The starting design was a 94-residue minibinder modelled against a bacteriocin immunity protein from Ligilactobacillus.

Target sequence: MKSRKEIARLANELTQALEQSTDDKVFLKIVAYGKDALDKRQIAPQIIMEKMVTASYEAVLRGKGKIKMSAETLVIVKQMEELSRTRSILPFRRYDPWD

Starting binder sequence: DEFYDMREFLRLLEAGDEEAMKKYFRQNRRRMDREAEEMPEEEVMQLSIHLFRLILRYMRKLMGMPPGPRDFDFFGPISYEELRDIMEFFFGQQ

This is the structural model for those sequences.
């Protein structure tokens, strides 16, 4: 559906959007993970997005109602989930760090 | 679908019946606490991780999200104390 370069670009944009949507220390740790993982280019950006989405819901659950996603944050997390399911033109097992 | 060790709680989670999950927890929480005190620490930790993953999967299902990866643990393994607090918050009230 999309090229690996386009998926990686969108993953970086969503990670930046998540950072801008929140002041919560836990979500900013998730952002820090995403930035580092995307910069290393050792795993597919879709896998990074899926991990960040899972961590976001885990943070809400562990916060027991004290950590909440704003409407803006939730939209971004849902877009990250959608990107995590986006297929590349080439199989993700051949992630190219220069794409 | 994968099978979890606690079949009754899994059935309740998949059915999405919040009142049944609350009833199950209220009826079994003393037994759970007793078992956690009597089990080796490693077994308690593995059970706690398993239960937390089931709850996380349920939360994602409620939000209309597909199941996430089972092996990702961004915050490290959950302790029984932490899991127990989460369960009390979500299921311990009427």
């Amino acid at each position: 559906m999309k090229s690996r370069k386009e998926i990686a670009r969108l993953a970086n944009e969503l990670t930046q959007a998540l950072e801008q949507s929140t002041d919560d220390k836990v979500f900013l740790k998730i952002v820090a993970y995403g930035k580092d993982a995307l910069d290393k280019r050792q795993i597919a950006p879709q896998i990074i997005m899926e991990k960040m989405v899972t961590a976001s819901y885990e943070a809400v659950l562990r916060g027991k109602g004290k950590i909440k996603m704003s409407a803006e944050t939730l939209v971004i997390v849902k877009q990250m989930e959608e990107l995590s399911r986006t297929r590349s033109i080439l199989p993700f097992r051949r992630y190219d760090p220069w794409d | 679908d994968e099978f979890y060790d606690m079949r009754e709680f899994l059935r309740l989670l998949e059915a999405g019946d919040e009142e049944a999950m609350k009833k199950y927890f209220r009826q079994n929480r003393r037994r759970m606490d007793r078992e956690a005190e009597e089990m080796p620490e490693e077994e308690v930790m593995q059970l706690s991780i398993h239960l937390f993953r089931l709850i996380l999967r349920y939360m994602r299902k409620l939000m209309g999200m597909p199941p996430g990866p089972r092996d990702f643990d961004f915050f490290g393994p959950i302790s029984y104390e932490e899991l127990r607090d989460i369960m009390e918050f979500f299921f311990g009230q009427q």

All structures and binding outcomes described here were computed rather than measured.

The binder met the target with its third helix, its fourth helix and the long loop between them. From that loop, Phe72, Phe74 and Phe75 spread over a helical target surface around Ala55. The binder's third helix lay across target Tyr57, Glu58 and Leu61, while its fourth covered target Leu61, Arg62 and Lys64. Target Arg62 also formed a salt bridge with binder Glu82 and a hydrogen bond with the backbone of binder Gly76. Each trial was compared with the best design up to that point, called the parent sequence.

## Trial 1: P40E

Our model suggested that P40E made little difference to recognition of the target. Binder Pro40 sat in a loop with no stable target contact, and glutamate found none either. The swap loosened the backbone and added a negative charge, apparently without consequence for the interface. The parent sequence was kept.

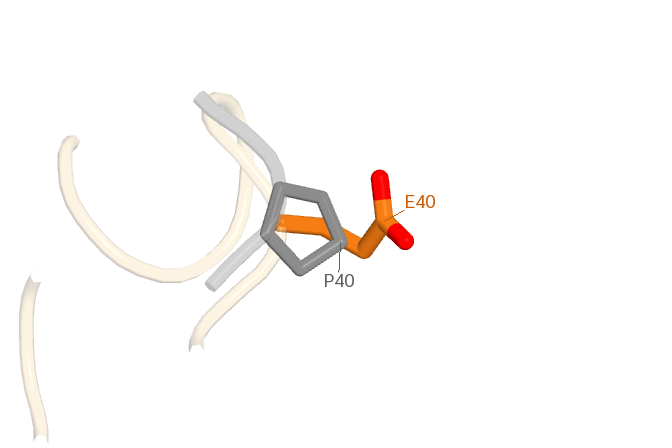
P40E, with the old binder laid onto the new pose and no target residue near enough to draw; close-ups show the old side chain in gray, the new one in orange and any target residues in blue. These views use one predicted model apiece and draw its polar contacts as dashes; the text follows the consensus of the predictions, so the two can differ.

## Trial 2: F72Y/F75I

Given F72Y/F75I, the variant was expected to bind less well than the parent sequence. Binder Phe72 had rested against target Lys51, Thr54 and Ala55, and binder Phe75 among target Val26, Ala55, Glu58, Ala59 and Arg62. The variant could not be placed reliably. An added hydroxyl or the exchange of a flat ring for a smaller, branched side chain could each have spoiled the loop's fit, but their effects could not be separated. Neither edit was kept.

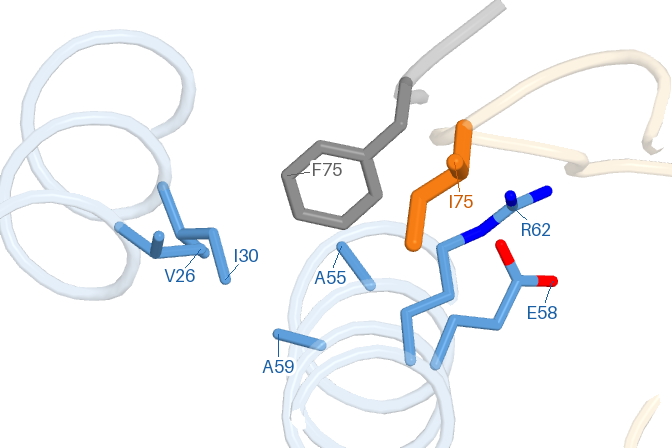
F75I, with target Val26, Ile30, Ala55, Glu58, Ala59 and Arg62.

## Trial 3: F52Q

According to the structural model, F52Q decreased binding to the target. Phe52, in the binder's third helix, had lain against target Glu58, Leu61 and Arg62. Even charged residues offer nonpolar carbon chains to a ring, and polar glutamine probably covered this surface less well. With the variant's pose uncertain, that remained an inference. The edit was dropped.

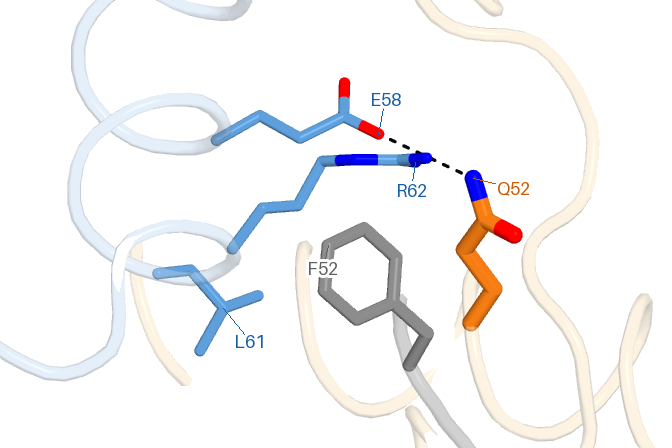
F52Q, with target Glu58, Leu61 and Arg62.

## Trial 4: P40E/E43R

Our model suggested that P40E/E43R enhanced recognition of the target. Neither binder loop position held a steady contact before or after, although binder Met63 gained packing against target Leu74. Since P40E alone had changed little, the benefit presumably came from E43R or from the combination, perhaps through an altered loop shape. Both edits entered the parent sequence.

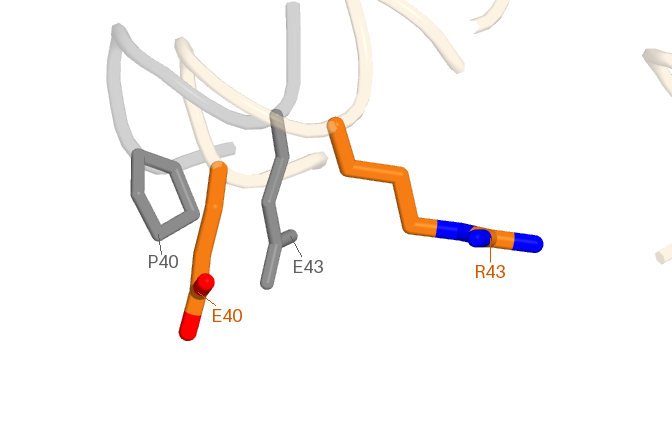
P40E/E43R, with no target residue near enough to draw.

## Trial 5: F75H

With F75H, the variant was expected to fall far short of the parent sequence in binding. Binder Phe75 had nestled between target Val26, Ala55 and Ala59, flanked by Glu58 and Arg62, whereas the histidine variant had no dependable pose. Histidine is also aromatic, but it is smaller and more polar, so this patch seemed to need a hydrophobic ring. Phenylalanine stayed.

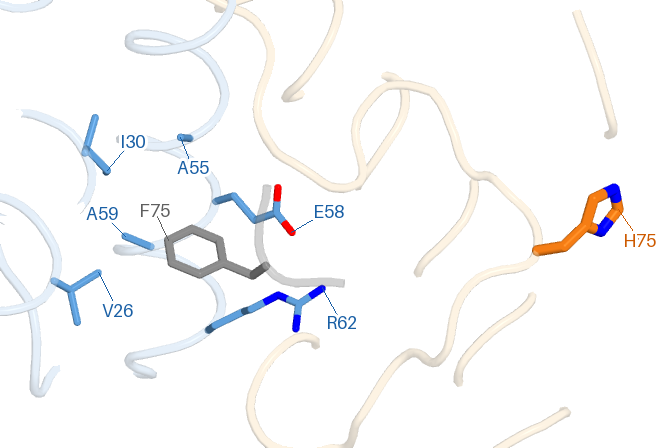
F75H laid onto the earlier design's pose, with target Val26, Ile30, Ala55, Glu58, Ala59 and Arg62.

## Trial 6: F74Y

In the structural model, F74Y greatly decreased binding. Phe74, in the binder's loop, had packed against target Ile30, Tyr33 and Ala55, and after the edit the binder's placement became uncertain. Tyrosine adds only a hydroxyl, but that group needs room and is costly to bury without a hydrogen-bond partner. This largely nonpolar patch may have offered neither. The edit was discarded.

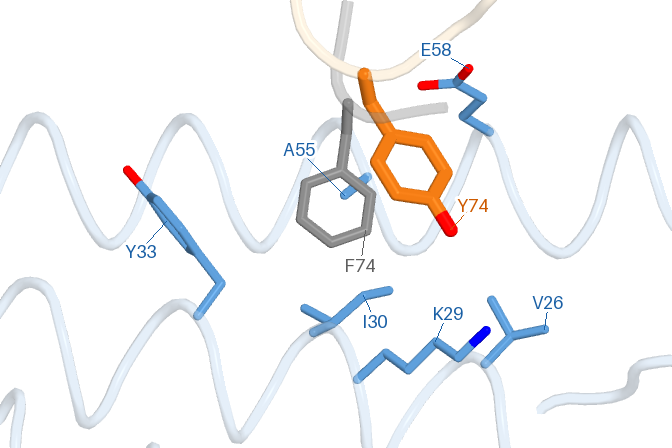
F74Y, with target Val26, Lys29, Ile30, Tyr33, Ala55 and Glu58.

## Trial 7: M45R/G68D

Our model suggested that M45R/G68D severely hindered recognition of the target. Both were binder loop positions: Met45 had made no lasting contact, and Gly68 had only grazed target Glu50 and Thr54. No trustworthy pose emerged for the variant. Aspartate might have repelled target Glu50 or restricted a bend that glycine allowed, but the arginine could also have contributed. The parent sequence was unchanged.

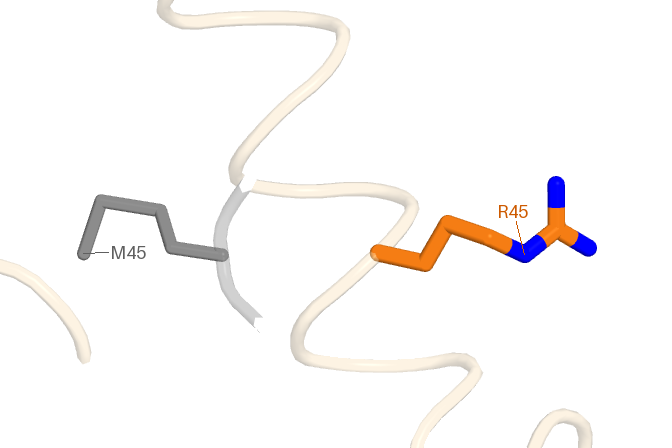
M45R laid onto the earlier design's pose, with no target residue near enough to draw.

## Trial 8: R53S

Given R53S, the variant was expected to trail the parent sequence in binding. Neither arginine nor serine at this position in the binder's third helix touched the target consistently. Elsewhere, binder Pro66 lost its packing against target Glu81, while binder Asp73 no longer sat near the like charge of target Glu58. These changes pointed in opposite directions and did not clearly explain the result. Arginine was retained.

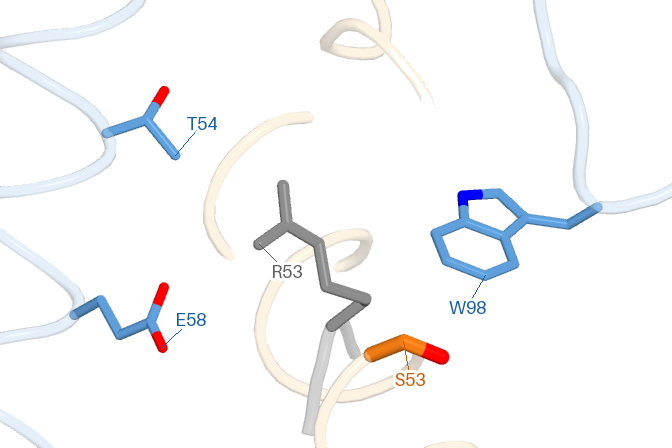
R53S, with target Thr54, Glu58 and Trp98.

## Trial 9: F89D

According to the structural model, F89D sharply decreased binding. Phe89, in the binder's fourth helix, had covered target loop residues Lys64 and Gly65. An aspartate near a lysine might look attractive, yet the variant could not be positioned with confidence. The short, charged side chain probably could not replace a broad ring lying against the lysine's carbon chain and the neighbouring backbone. The edit was not carried forward.

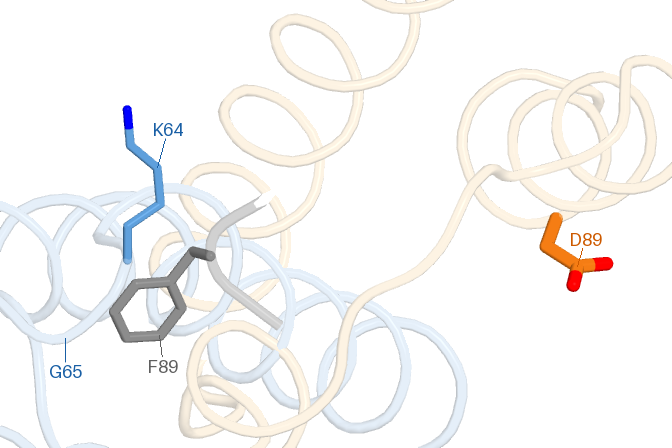
F89D laid onto the earlier design's pose, with target Lys64 and Gly65.

## Trial 10: H50R/P66E

Our model suggested that H50R/P66E strongly impaired recognition of the target. His50, in the binder's third helix, had lacked a steady contact, while binder loop residue Pro66 had leaned on target Glu81. The variant's pose was unresolved. Replacing proline with glutamate could have loosened the loop and brought two negative charges together, though an effect of the longer arginine could not be excluded. Both edits were dropped.

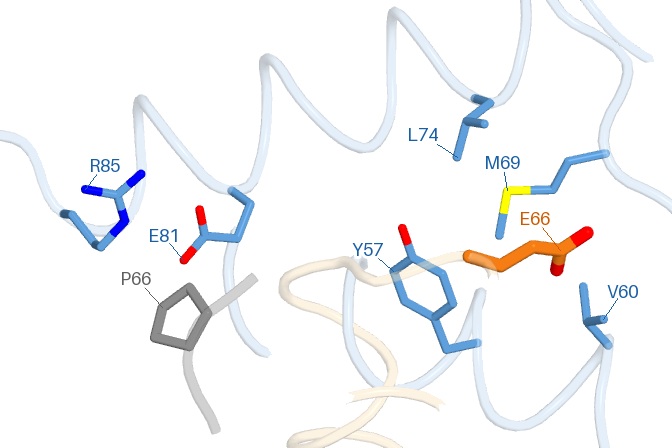
P66E laid onto the earlier design's pose, with target Tyr57, Val60, Met69, Leu74, Glu81 and Arg85.

## Trial 11: M45G

With M45G, the variant was expected to surpass the parent sequence in binding. Neither residue at this binder loop position engaged the target steadily, but the pose shifted. Binder Gln46 now packed against target Tyr57, and binder Leu47 against target Val60. In exchange, binder Phe52 left target Glu58 and Leu61, binder Ile55 also left that leucine, and binder Arg43 approached the like charge of target Arg85.

Glycine's backbone freedom may have let the start of the binder's third helix settle onto the target. M45G joined the parent sequence.

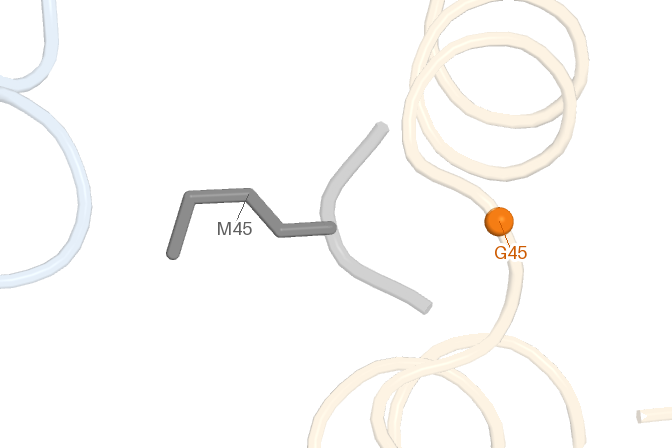
M45G, with the old binder laid onto the new pose and no target residue near enough to draw.

## Trial 12: F72G/F75I/I78L

According to the structural model, F72G/F75I/I78L reduced binding. In the binder's loop, Phe72 had packed against target Tyr33 and Lys51, whereas glycine merely brushed target Glu58. Binder Ile75 kept most of the former ring's partners but lost target Ala55, and binder Leu78 only skimmed target Arg62, where isoleucine had packed. Binder Phe74 also lost target Lys29. New packing between binder Leu54 and target Glu58 apparently did not compensate for the thinner loop contacts. No single edit could be blamed, and none was kept.

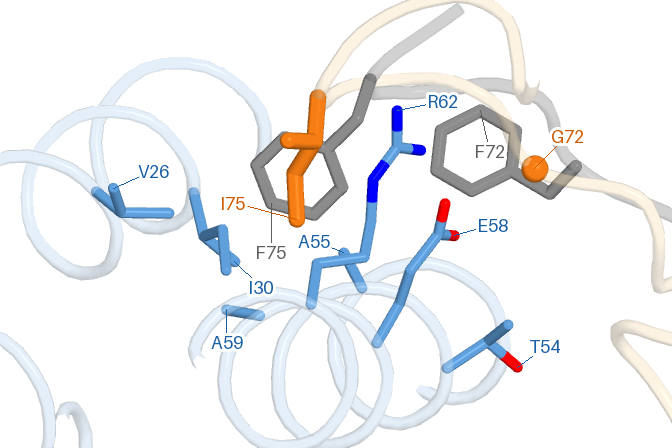
F72G/F75I, with target Val26, Ile30, Thr54, Ala55, Glu58, Ala59 and Arg62.

## Trial 13: D33E/Y80F/D85E

Our model suggested that D33E/Y80F/D85E improved recognition of the target. Binder positions 33 and 80, in the second and fourth helices, had no stable target contact before or after. In the binder's fourth helix, Asp85 had scarcely reached target Lys64, but glutamate, one carbon longer, formed a salt bridge with it. Binder Phe72 also gained packing against target Ala55, and binder Phe90 against target Lys64. The bridge was the most visible change, but its contribution was not isolated here. All three edits were carried forward.

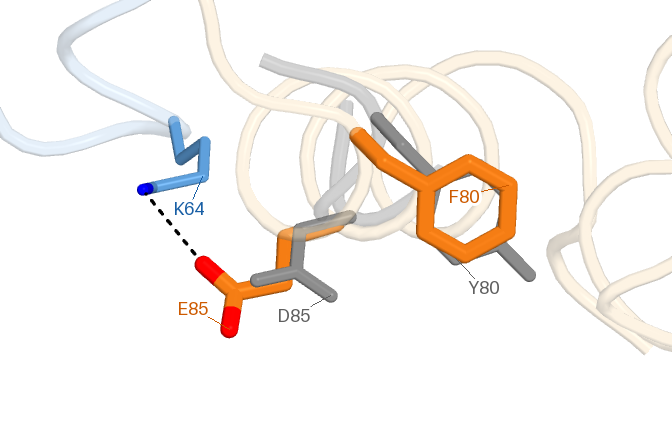
Y80F/D85E, with target Lys64.

## Trial 14: F72Y

Given F72Y, the variant was expected to fall short of the parent sequence in binding. Binder Phe72 had contacted target Tyr33, Lys51 and Ala55. Tyrosine instead lay against target Glu50, Lys51 and Thr54, and hydrogen-bonded to that glutamate. Binder Phe75 gained target Ile30, but binder Phe74 and Phe90 lost target Lys29 and Lys64, respectively. Satisfying the hydroxyl may have drawn the ring away from a better hydrophobic seat. Phenylalanine was retained.

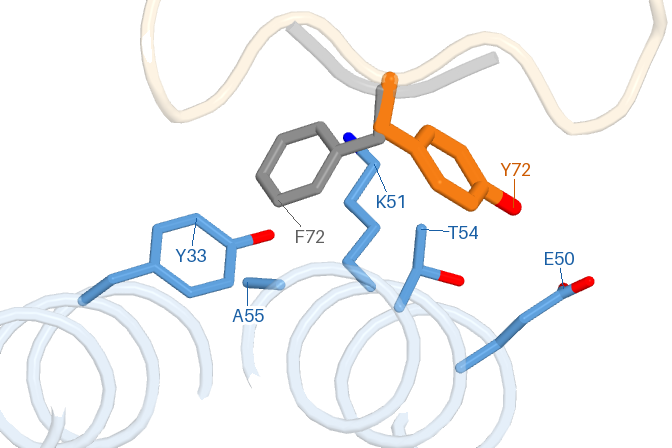
F72Y, with target Tyr33, Glu50, Lys51, Thr54 and Ala55.

## Trial 15: G92A

In the structural model, G92A increased binding. This position near the end of the binder's fourth helix made no persistent target contact with either residue. Elsewhere, binder Glu41 gained a salt bridge with target Lys78, while binder Glu40 lost one with target Arg85. Like-charge pairings of binder Glu40 with target Glu81 and binder Arg43 with target Arg85 also disappeared. Alanine favors helices more than glycine does and may have steadied this one, although the link to those other changes was unclear. G92A entered the parent sequence.

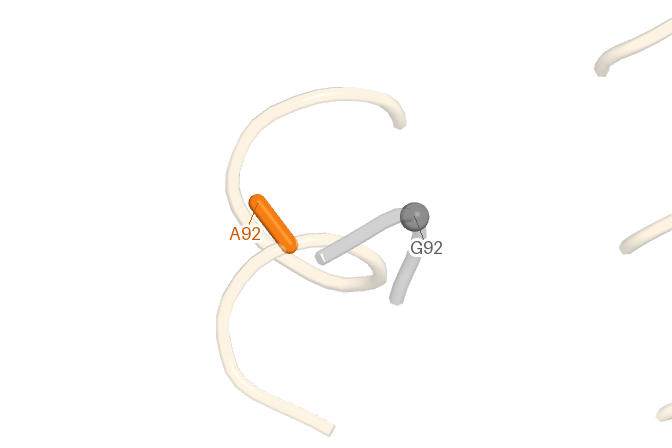
G92A, with no target residue near enough to draw.

## Trial 16: E85N

Our model suggested that E85N left recognition of the target about the same. Binder Glu85's salt bridge with target Lys64 gave way to a glancing contact from asparagine, while binder Phe72 picked up packing against target Ala55. The bridge therefore seemed dispensable, perhaps because water competes well for surface charges or because the packing offset its loss. This was further reason not to credit the gain in trial 13 to D85E alone. The parent sequence was kept.

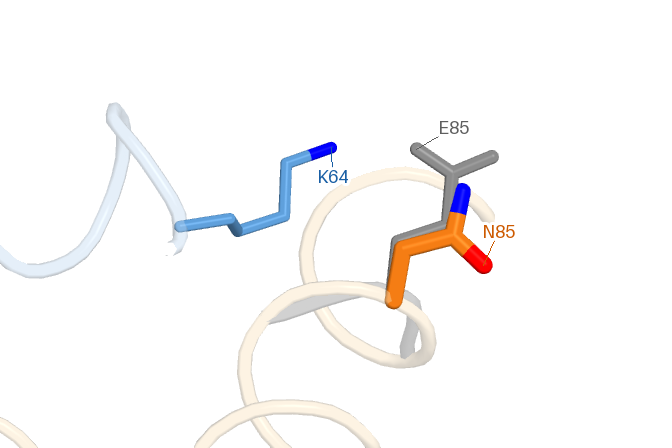
E85N, with target Lys64.

## The final design and what the target favors

The best design was that of trial 15, which carried D33E/P40E/E43R/M45G/Y80F/D85E/G92A. It was predicted to bind far better than the starting design, and its interface was modelled with confidence.

Final binder sequence: DEFYDMREFLRLLEAGDEEAMKKYFRQNRRRMEREAEEMEEERVGQLSIHLFRLILRYMRKLMGMPPGPRDFDFFGPISFEELREIMEFFFAQQ

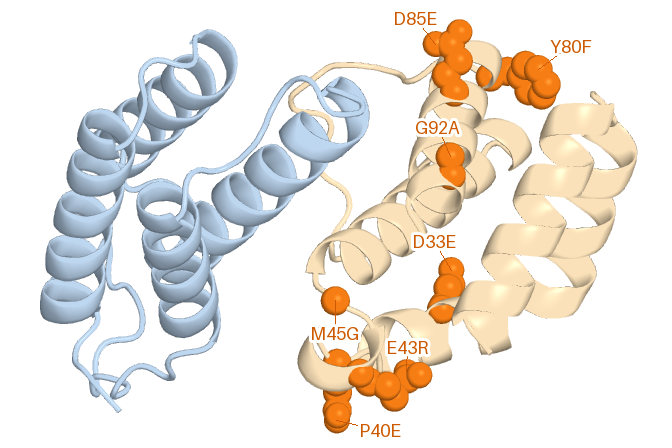
The whole final complex, with the target in pale blue, the binder in pale orange and the side chains that differ from the start as orange spheres.

The predictions favored a hydrophobic, aromatic binder loop: Phe72 against target Tyr33 and Lys51, Phe74 against target Lys29, Ile30, Tyr33 and Ala55, and Phe75 in the patch around target Val26, Ala55 and Ala59. They also favored nonpolar cover from the fourth helix, with binder Phe89 over target Lys64 and Gly65, alongside the untested binder Ile86 on target Leu61, Arg62 and Lys64. In the final pose, binder Gln46, Leu47, His50 and Leu51 covered the target surface around Tyr57 and Leu61.

Complementary charges surrounded this packing. Binder Glu41, Arg57, Arg70 and Glu82 paired with target Lys78, Glu58, Glu50 and Arg62, respectively, and binder Gly76 and Ile78 also held that last arginine. These pairs were not tested individually, and the bridge from binder Glu85 could be lost at little predicted cost. Positions outside the contact surface mattered too, since glycine at binder position 45 and alanine at 92 each improved modelled binding on their own.

The predictions argued against shrinking the binder's interface phenylalanines or making them more polar, even by one hydroxyl, and against giving up their packing for the prospect of a hydrogen bond or salt bridge.